# Reshaping a minibinder against an Aliivibrio HPt domain

Our target is an HPt domain-containing protein from Aliivibrio.

Target sequence: MQTSTENKDAQEDDEPSTVLVDEKILQQIITDTDAEVMPELIKFYIIESKDRVETITNAAHTEDLYVLEFEAHTLGSSSLTLGNVALSTLARQIELHCIQHEFSDALAKARLLPEIAKESFLALEQRNALGFTN

Starting binder: EDEIKKKAKLIIKFIKARIKRFEKAADDDDEDDERVERMEEFVEEAIEAFKNGDDDDPESGLRVLVLLFFELVASMP

Computed backbone of the complex, before any changes:
Amino acid sequence: MQTSTENKDAQEDDEPSTVLVDEKILQQIITDTDAEVMPELIKFYIIESKDRVETITNAAHTEDLYVLEFEAHTLGSSSLTLGNVALSTLARQIELHCIQHEFSDALAKARLLPEIAKESFLALEQRNALGFTN
Amino acid sequence: EDEIKKKAKLIIKFIKARIKRFEKAADDDDEDDERVERMEEFVEEAIEAFKNGDDDDPESGLRVLVLLFFELVASMP
């Protein structure tokens, strides 16, 4: 399979620039508070962030650039707080494109968001299922 | 009921820890001082919202706490 080996070597999958779930960030939450907070915090973060991804997707479809910028900013901040670094990176790229009036790029990045969010929330749910200790 | 209150106290502790980190990073900039005051007001509002939660949906207050926290985080620089 000549094409698969060459392209895979050139396109390493860990290149999506960042980790889906950053354990160091989660451990800092535990240090600041308590491991017992993690299940409820993650549960409601995922619920709210799923709704926010839908809002971003709709804003991109209707070219509502104010909502797109505002919601991408909020997702970037909240997802980083919970260790969803890859999701946060994409959300902040969308926000930056809006700020710089690069709206075609913002819309293109917003189309990538549902898949990255789905992967990020699943990874965080899987991490949460392993449990946390102090 | 007691379990929900325990979880709410932990979420409030998390919110306060994040405000404290922002406060430590803040300089004597007047804008940062006003943001800390608004953040402390948000904590008071979050506690009140939790107390007013729906008795038939005990998790509603927890959800409001987390929602208010995300609004707070979005207001940080």

Every structure and every effect on binding we discuss is a computational prediction, with nothing measured.

## Lys13His, Phe14Lys and Phe70Lys

We begin in the binder's first helix, where Lys13 hydrogen-bonds to the backbone of target Thr33 and Phe14 rests against target Ile29, Thr33, Leu41 and Thr81. On the third helix, Phe70 meets target Tyr45, Ser78 and Leu82.

Once all three are substituted, binding is expected to fall far below the baseline, our best design so far. No reliable complex emerges, probably because two charges now face largely nonpolar surfaces.

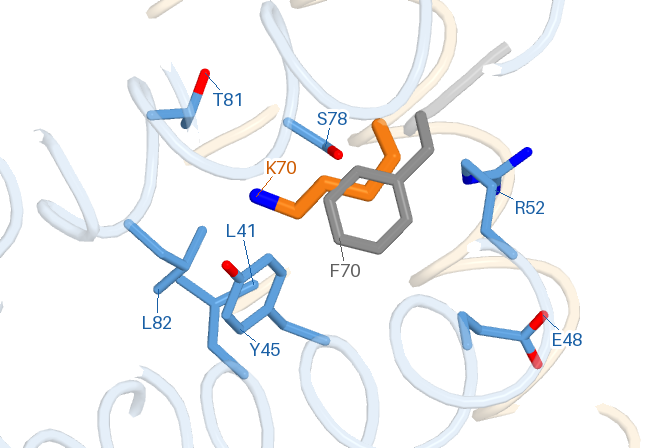
Phe70Lys overlaid on the earlier pose near Tyr45, Ser78 and Leu82, with the old side chain gray, the new one orange and target residues blue. Each close-up shows one of several predicted models, with close polar atoms joined by dashes; a bond that most other predictions lack is treated as absent in the text.

## Glu59Tyr and Pro77Gln

Binder Glu59, on the third helix, forms a salt bridge with target Lys43 and touches Phe44, though it lies near the like-charged Glu40. Pro77, in the binder's tail, has no lasting contact.

For this candidate, we'd expect weaker binding than the baseline's. Gln77 hydrogen-bonds to target Ser77 and Arg92, but Tyr59 only grazes Phe44. The lost salt bridge may outweigh the gain.

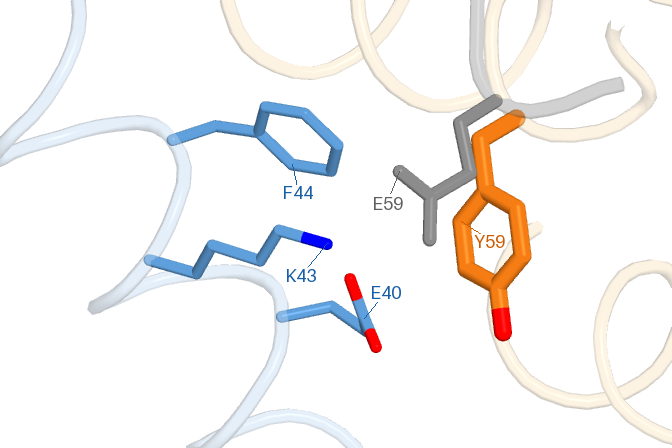
Glu59Tyr beside target Glu40, Lys43 and Phe44.

## Leu10Arg, Ala17Val and Arg63Ile

The binder's Leu10 lies against target Glu36 and Val37, and its Ala17 against Asp32. Its Arg63 covers target Phe44 and pairs with Glu48.

The predicted verdict is destabilizing. The packing survives and Val17 adds target Thr33, but the salt bridges to Glu48 and, from binder Lys6, to Glu36 disappear, which could explain the decline.

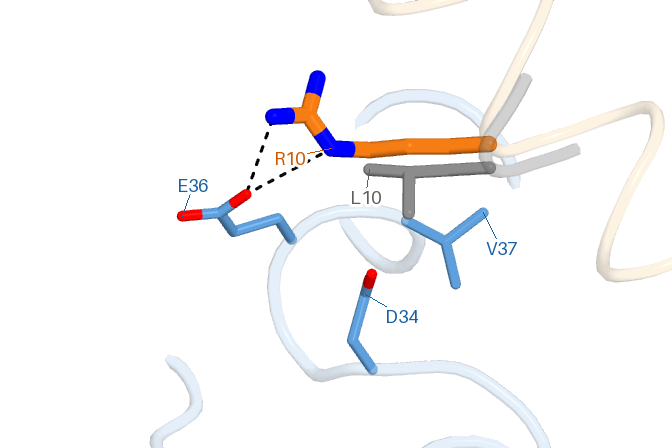
Leu10Arg beside target Asp34, Glu36 and Val37.

## Lys6Arg, Ala17Lys and Met76Thr

Here binder Lys6 pairs with target Glu36, Ala17 touches target Asp32, and Met76 has no regular partner.

The modelled affinity declines. Arg6 keeps the bridge, Thr76 stays free, and Lys17 hydrogen-bonds to the backbone of Asp32. Binder Lys13 stops packing against target Thr33, so perhaps a long side chain at 17 disturbs this corner.

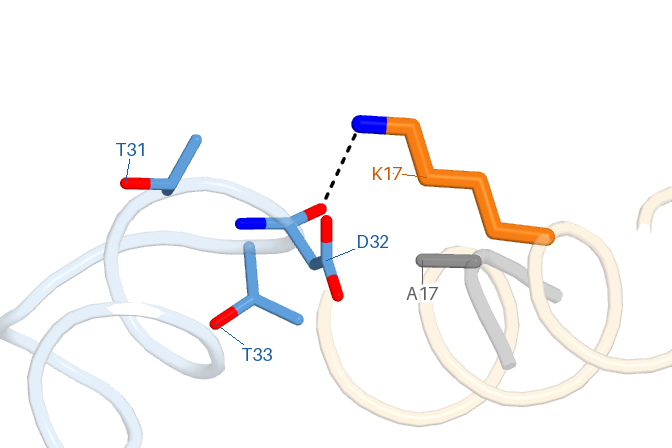
Ala17Lys beside target Thr31, Asp32 and Thr33.

## Arg21Gln, Glu59Gln and Ala74Ser

Binder Arg21 touches target Gln28 and bridges to Asp32, while Glu59 bridges to Lys43. Binder Ala74 sits against target Thr74, with a backbone hydrogen bond to His73.

Note that predicted binding goes down. Gln21 still hydrogen-bonds to Asp32, and Ser74 keeps the backbone bond, but two salt bridges and the Thr74 packing are gone. Neutral amides seem poor stand-ins for these charges.

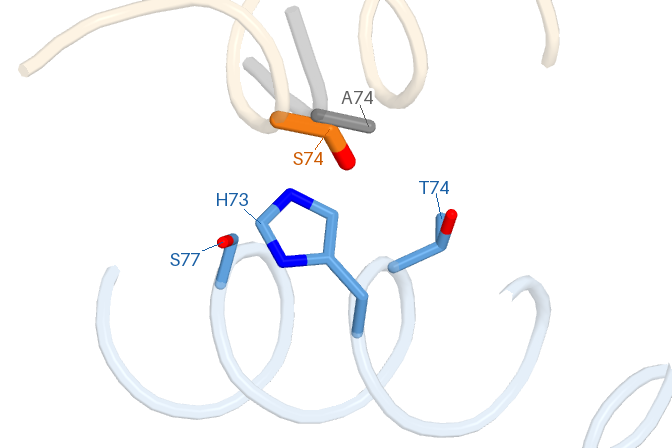
Ala74Ser beside target His73, Thr74 and Ser77.

## Lys6Asn, Leu10Arg and Arg63Phe

We return to binder Lys6 and Arg63, which pair with target Glu36 and Glu48, and Leu10, which touches Glu36 and Val37.

With these substitutions, binding is expected to stay about level. Asn6 lets go, but Arg10 also reaches target Asp34, and Phe63 covers target Phe44 and Ile47. Added packing may offset the two lost bridges.

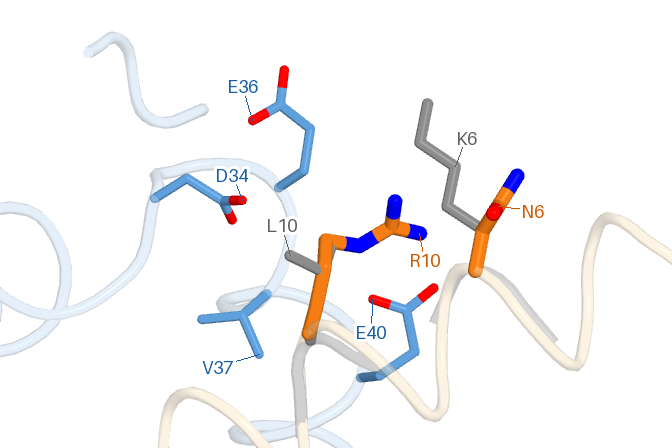
Leu10Arg and Lys6Asn beside target Asp34, Glu36, Val37 and Glu40.

## Leu10Phe, Leu62Met and Arg63Ala

Binder Leu62 and Arg63 both lean on target Phe44, with Arg63 also bridging to Glu48. Leu10 again starts against target Glu36 and Val37.

We'd expect much weaker binding here. The binder finds no dependable placement, so we can only speculate that uncovering Phe44 while enlarging position 10 spoils the fit.

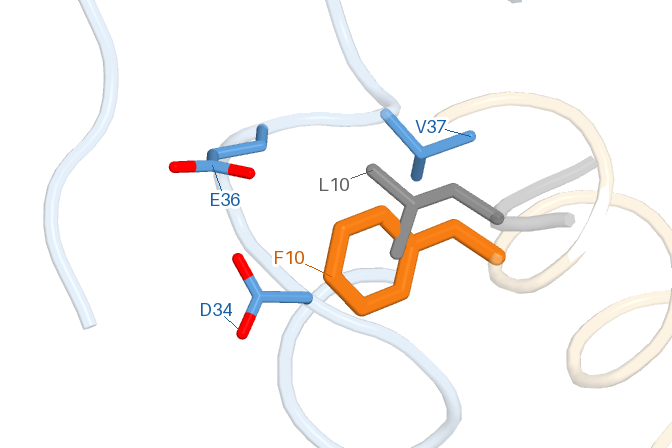
Leu10Phe with target Asp34, Glu36 and Val37.

## Lys13Tyr and Phe14Tyr

Binder Lys13 holds target Thr33, and Phe14 sits among target Ile29, Thr33, Leu41 and Thr81.

The computed verdict is strongly destabilizing. Tyr13 has no stable contact, and Tyr14 retains only Thr33. A hydroxyl may be unwelcome in that nonpolar site, although we cannot separate the two substitutions.

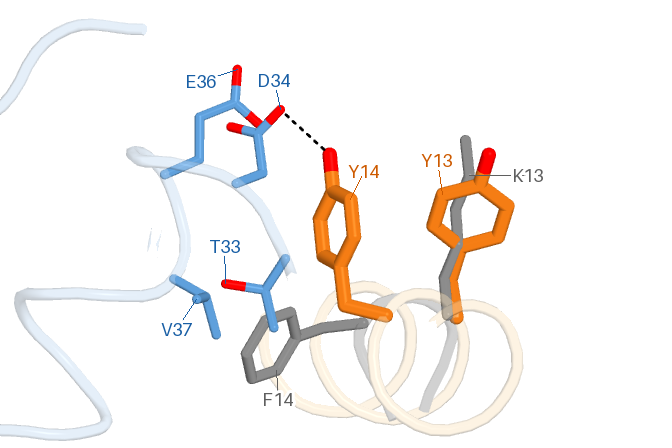
Phe14Tyr and Lys13Tyr, with the old binder overlaid on the new pose, near target Thr33, Asp34, Glu36 and Val37.

## Lys6Arg and Val73Ala

Binder Lys6 pairs with target Glu36, and Val73, on the third helix, rests on target Ser77.

The predicted affinity improves, and this becomes our baseline. Arg6 now packs against Glu36 as well as pairing with it. Ala73 touches target Ser77 and Ser78 and makes a backbone hydrogen bond to Ser77, while binder Phe69 gains Ser78 and Leu82. The smaller residue plausibly lets the helix settle closer, though Arg6 may contribute too.

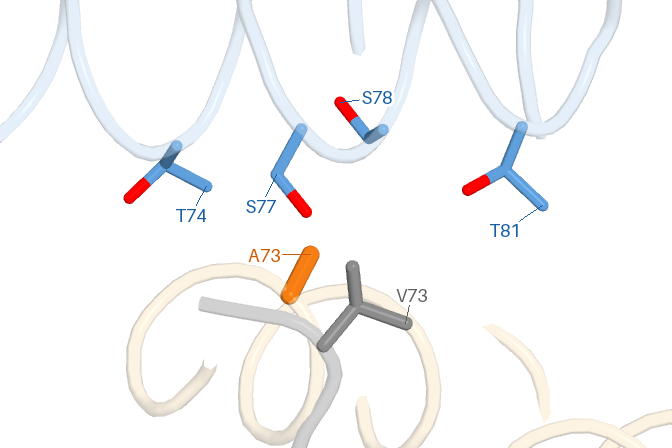
Val73Ala beside target Thr74, Ser77, Ser78 and Thr81.

## Ala17Gly and Glu59Leu

On this baseline, binder Ala17 touches target Asp32, and Glu59 pairs with target Lys43.

Modelled binding goes down sharply, with no trustworthy pose. Glycine tends to loosen helices and leucine cannot form a salt bridge, so either could be responsible.

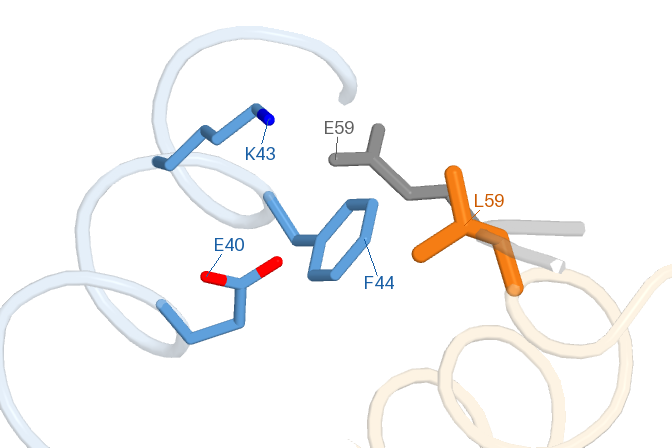
Glu59Leu with target Glu40, Lys43 and Phe44.

## Phe14Trp, Glu59Arg and Arg63Lys

Binder Phe14 contacts target Ile29, Leu41 and Thr81, Glu59 pairs with Lys43, and Arg63 lies on Phe44.

Once these change, binding is expected to decrease. Arg59 bridges to target Glu40 instead, and Lys63 stays on Phe44. Trp14, however, trades the old site for target Asp32 and Thr33, and neighboring first-helix contacts vanish, suggesting that the ring is too big.

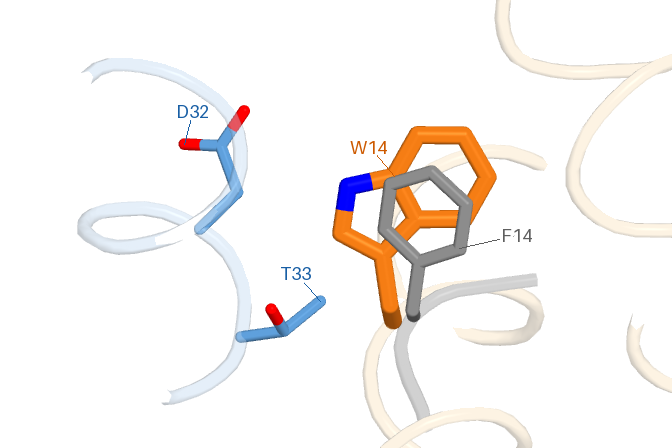
Phe14Trp, with the old binder overlaid on the new pose, near target Asp32 and Thr33.

## Leu67Glu, Phe69Leu and Phe70Leu

Along the binder's third helix, Leu67 touches target Glu48. Phe69 meets target Ser78, Thr81 and Leu82, and Phe70 meets Tyr45, Glu48, Arg52 and Ser78.

For this candidate, we'd expect stronger binding, and we carry all three substitutions forward. Leu70 keeps Tyr45, Glu48 and Ser78, Leu69 merely brushes target Leu41, and Glu67 sits beside a like charge, Glu48. Those contacts hardly explain a gain. Smaller side chains may let the binder reseat, as its Lys7 and Ile11 now reach target Glu36 and Val37.

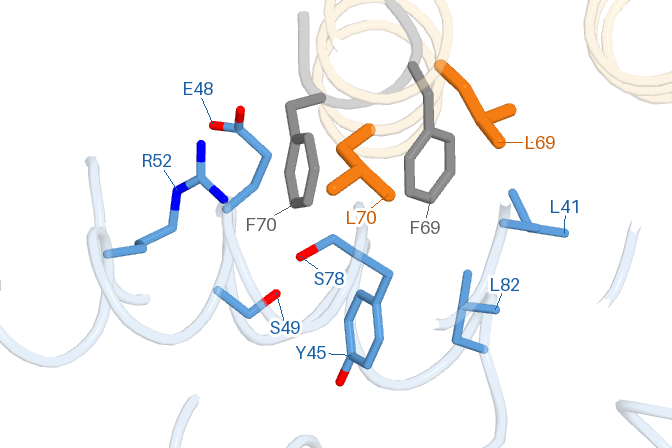
Phe70Leu and Phe69Leu among target Leu41, Tyr45, Glu48, Ser78 and Leu82.

## Lys7Asn and Pro77Gln

Binder Lys7 lies along target Glu36 and Glu40, bridging to the latter, while Pro77 remains unengaged.

The predicted verdict is roughly neutral, so the baseline stays. Asn7 touches target Val37 and Glu40, and Gln77 touches target Ser77 and hydrogen-bonds to Arg92. Either these compensate, or the bridge matters little.

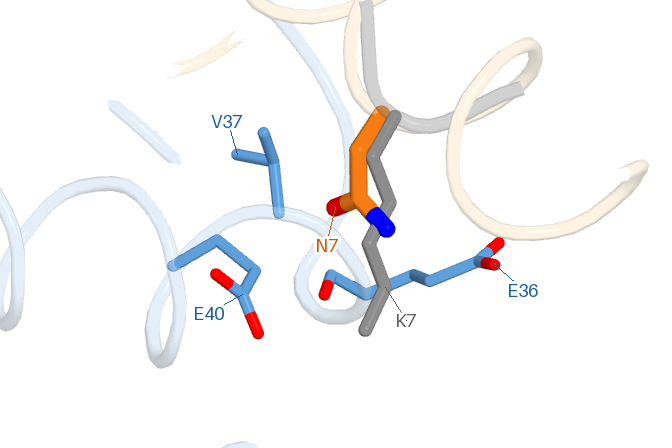
Lys7Asn beside target Glu36, Val37 and Glu40.

## Glu59Tyr, Arg63Lys and Val66Ile

These three binder residues surround target Phe44. Glu59 and Arg63 also bridge to Lys43 and Glu48, and Val66 touches Leu41.

The computed affinity declines steeply. Tyr59 moves onto target Glu40, Lys63 keeps only Phe44, and Ile66 adds Glu40. Losing both bridges is a likely cause, perhaps worsened by crowding at 66.

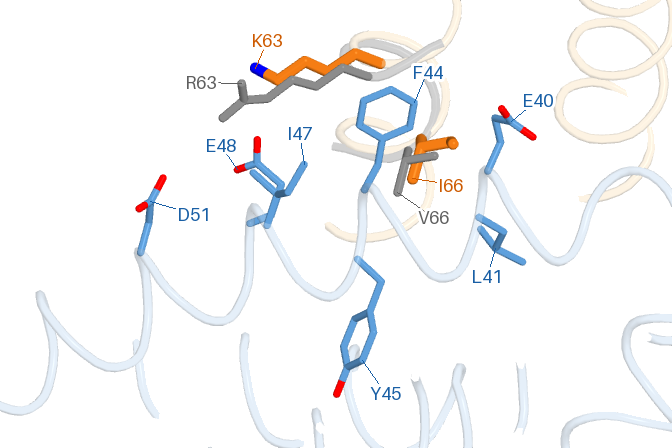
Val66Ile and Arg63Lys near target Glu40, Leu41, Phe44 and Glu48.

## Leu10Ile and Leu69Trp

Binder Leu10 now spans target Thr33, Asp34 and Val37, whereas Leu69 scarcely reaches Leu41.

Predicted binding drops a long way. Ile10 retains only Val37. Trp69 contacts target Leu41, Thr81 and Leu82, while binder Phe14 loses Thr81, so the large ring may be competing for space.

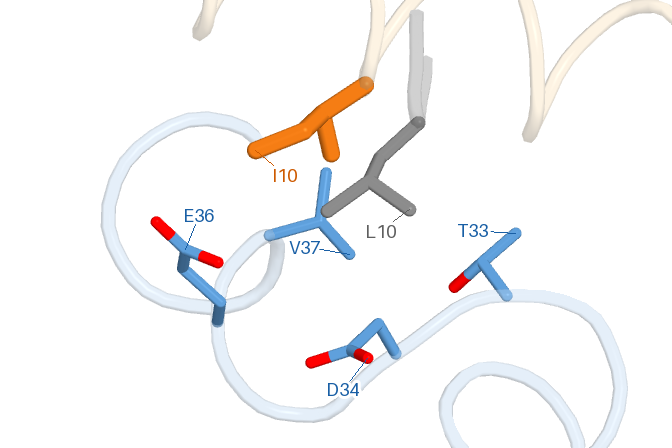
Leu10Ile beside target Thr33, Asp34, Glu36 and Val37.

## Leu10Ile, Leu69Trp and Leu70Phe

We take the same pair and also replace binder Leu70, which touches target Tyr45, Glu48 and Ser78.

Binding is expected to decrease relative to the baseline, though less severely than with the pair alone. The pose shifts: Ile10 meets target Val37 and Glu40, Trp69 meets Leu41, Phe44 and Tyr45, and Phe70 meets Glu48, Arg52, Thr74 and Ser78. Phe70 seems to permit another arrangement without repairing the loss.

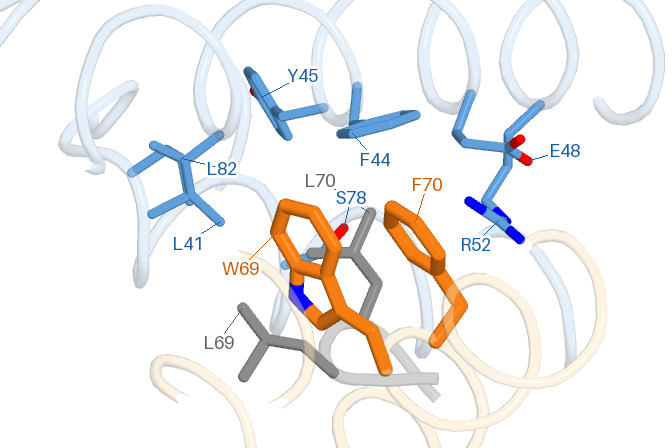
Leu70Phe and Leu69Trp among target Leu41, Phe44, Tyr45, Glu48, Arg52 and Ser78.

## Lys7Met and Glu67Ala

Binder Lys7 bridges to target Glu40, and Glu67 lies against target Glu48.

We'd expect binding about on par with the baseline, which we keep. Met7 packs along target Glu36, Val37 and Glu40, and Ala67 still touches Glu48. Neither charge appears essential, although a lost attraction and a relieved repulsion could cancel.

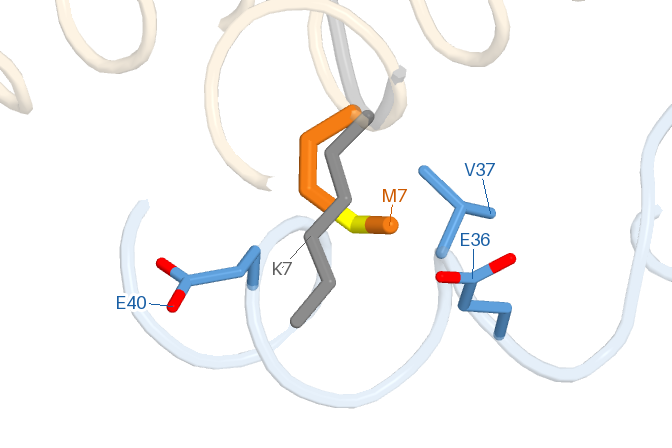
Lys7Met beside target Glu36, Val37 and Glu40.

## Leu69Gln and Ala73Asn

Binder Leu69 lightly touches target Leu41, and Ala73 sits on target Ser77.

The modelled verdict is destabilizing. Gln69 has no lasting partner, Asn73 touches target Ser77 and Ser78, and binder Glu59 loses its bridge to Lys43. Extra bulk at 73 may nudge the helix out of place.

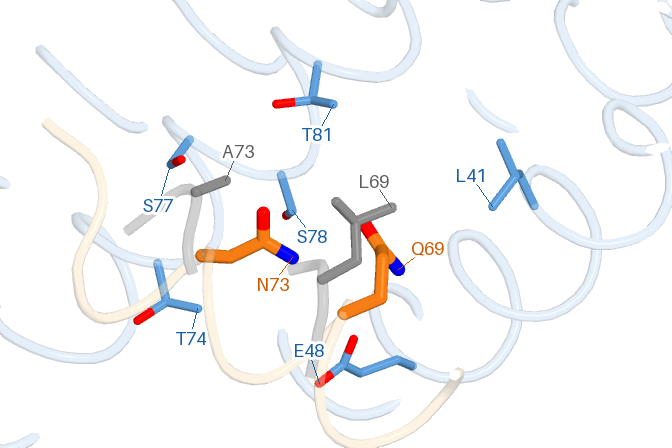
Ala73Asn and Leu69Gln near target Leu41, Ser77, Ser78 and Thr81.

## What the predictions favor

Our best design carries Lys6Arg, Leu67Glu, Phe69Leu, Phe70Leu and Val73Ala. It is predicted to bind far better than the start, with a confidently modelled interface.

Final binder: EDEIKRKAKLIIKFIKARIKRFEKAADDDDEDDERVERMEEFVEEAIEAFKNGDDDDPESGLRVLVELLLELAASMP

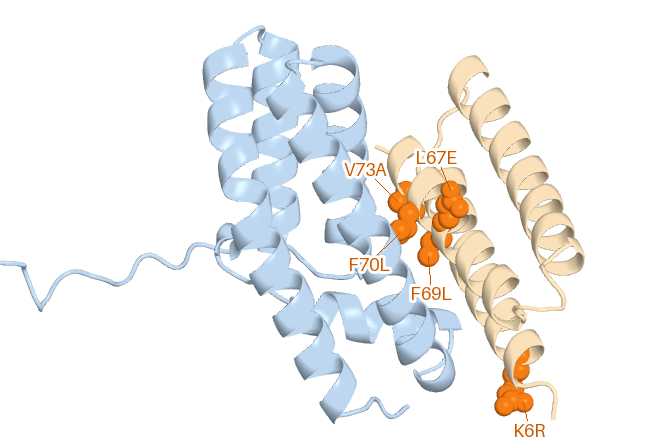
The final complex, with the target pale blue, the binder pale orange and the substituted side chains as orange spheres.

Because the substitutions came in groups, our lessons for single positions are inferences. The predictions favor a nonpolar center: binder Phe14 against target Ile29, Leu41 and Thr81, Leu10 against Val37, and Leu62 and Val66 against Phe44. They favor modest size along the third helix, with leucines at binder positions 69 and 70 and alanine at 73, facing target Ser77.

Around that center, they favor complementary charges, with binder Arg6, Arg21, Glu59 and Arg63 meeting target Glu36, Asp32, Lys43 and Glu48, respectively. Binder positions 7, 67 and 77 look more forgiving. The changes to avoid are those seen only in candidates predicted to bind worse: replacing the binder's Phe14, Ala17 or Glu59, or putting tryptophan at its position 69.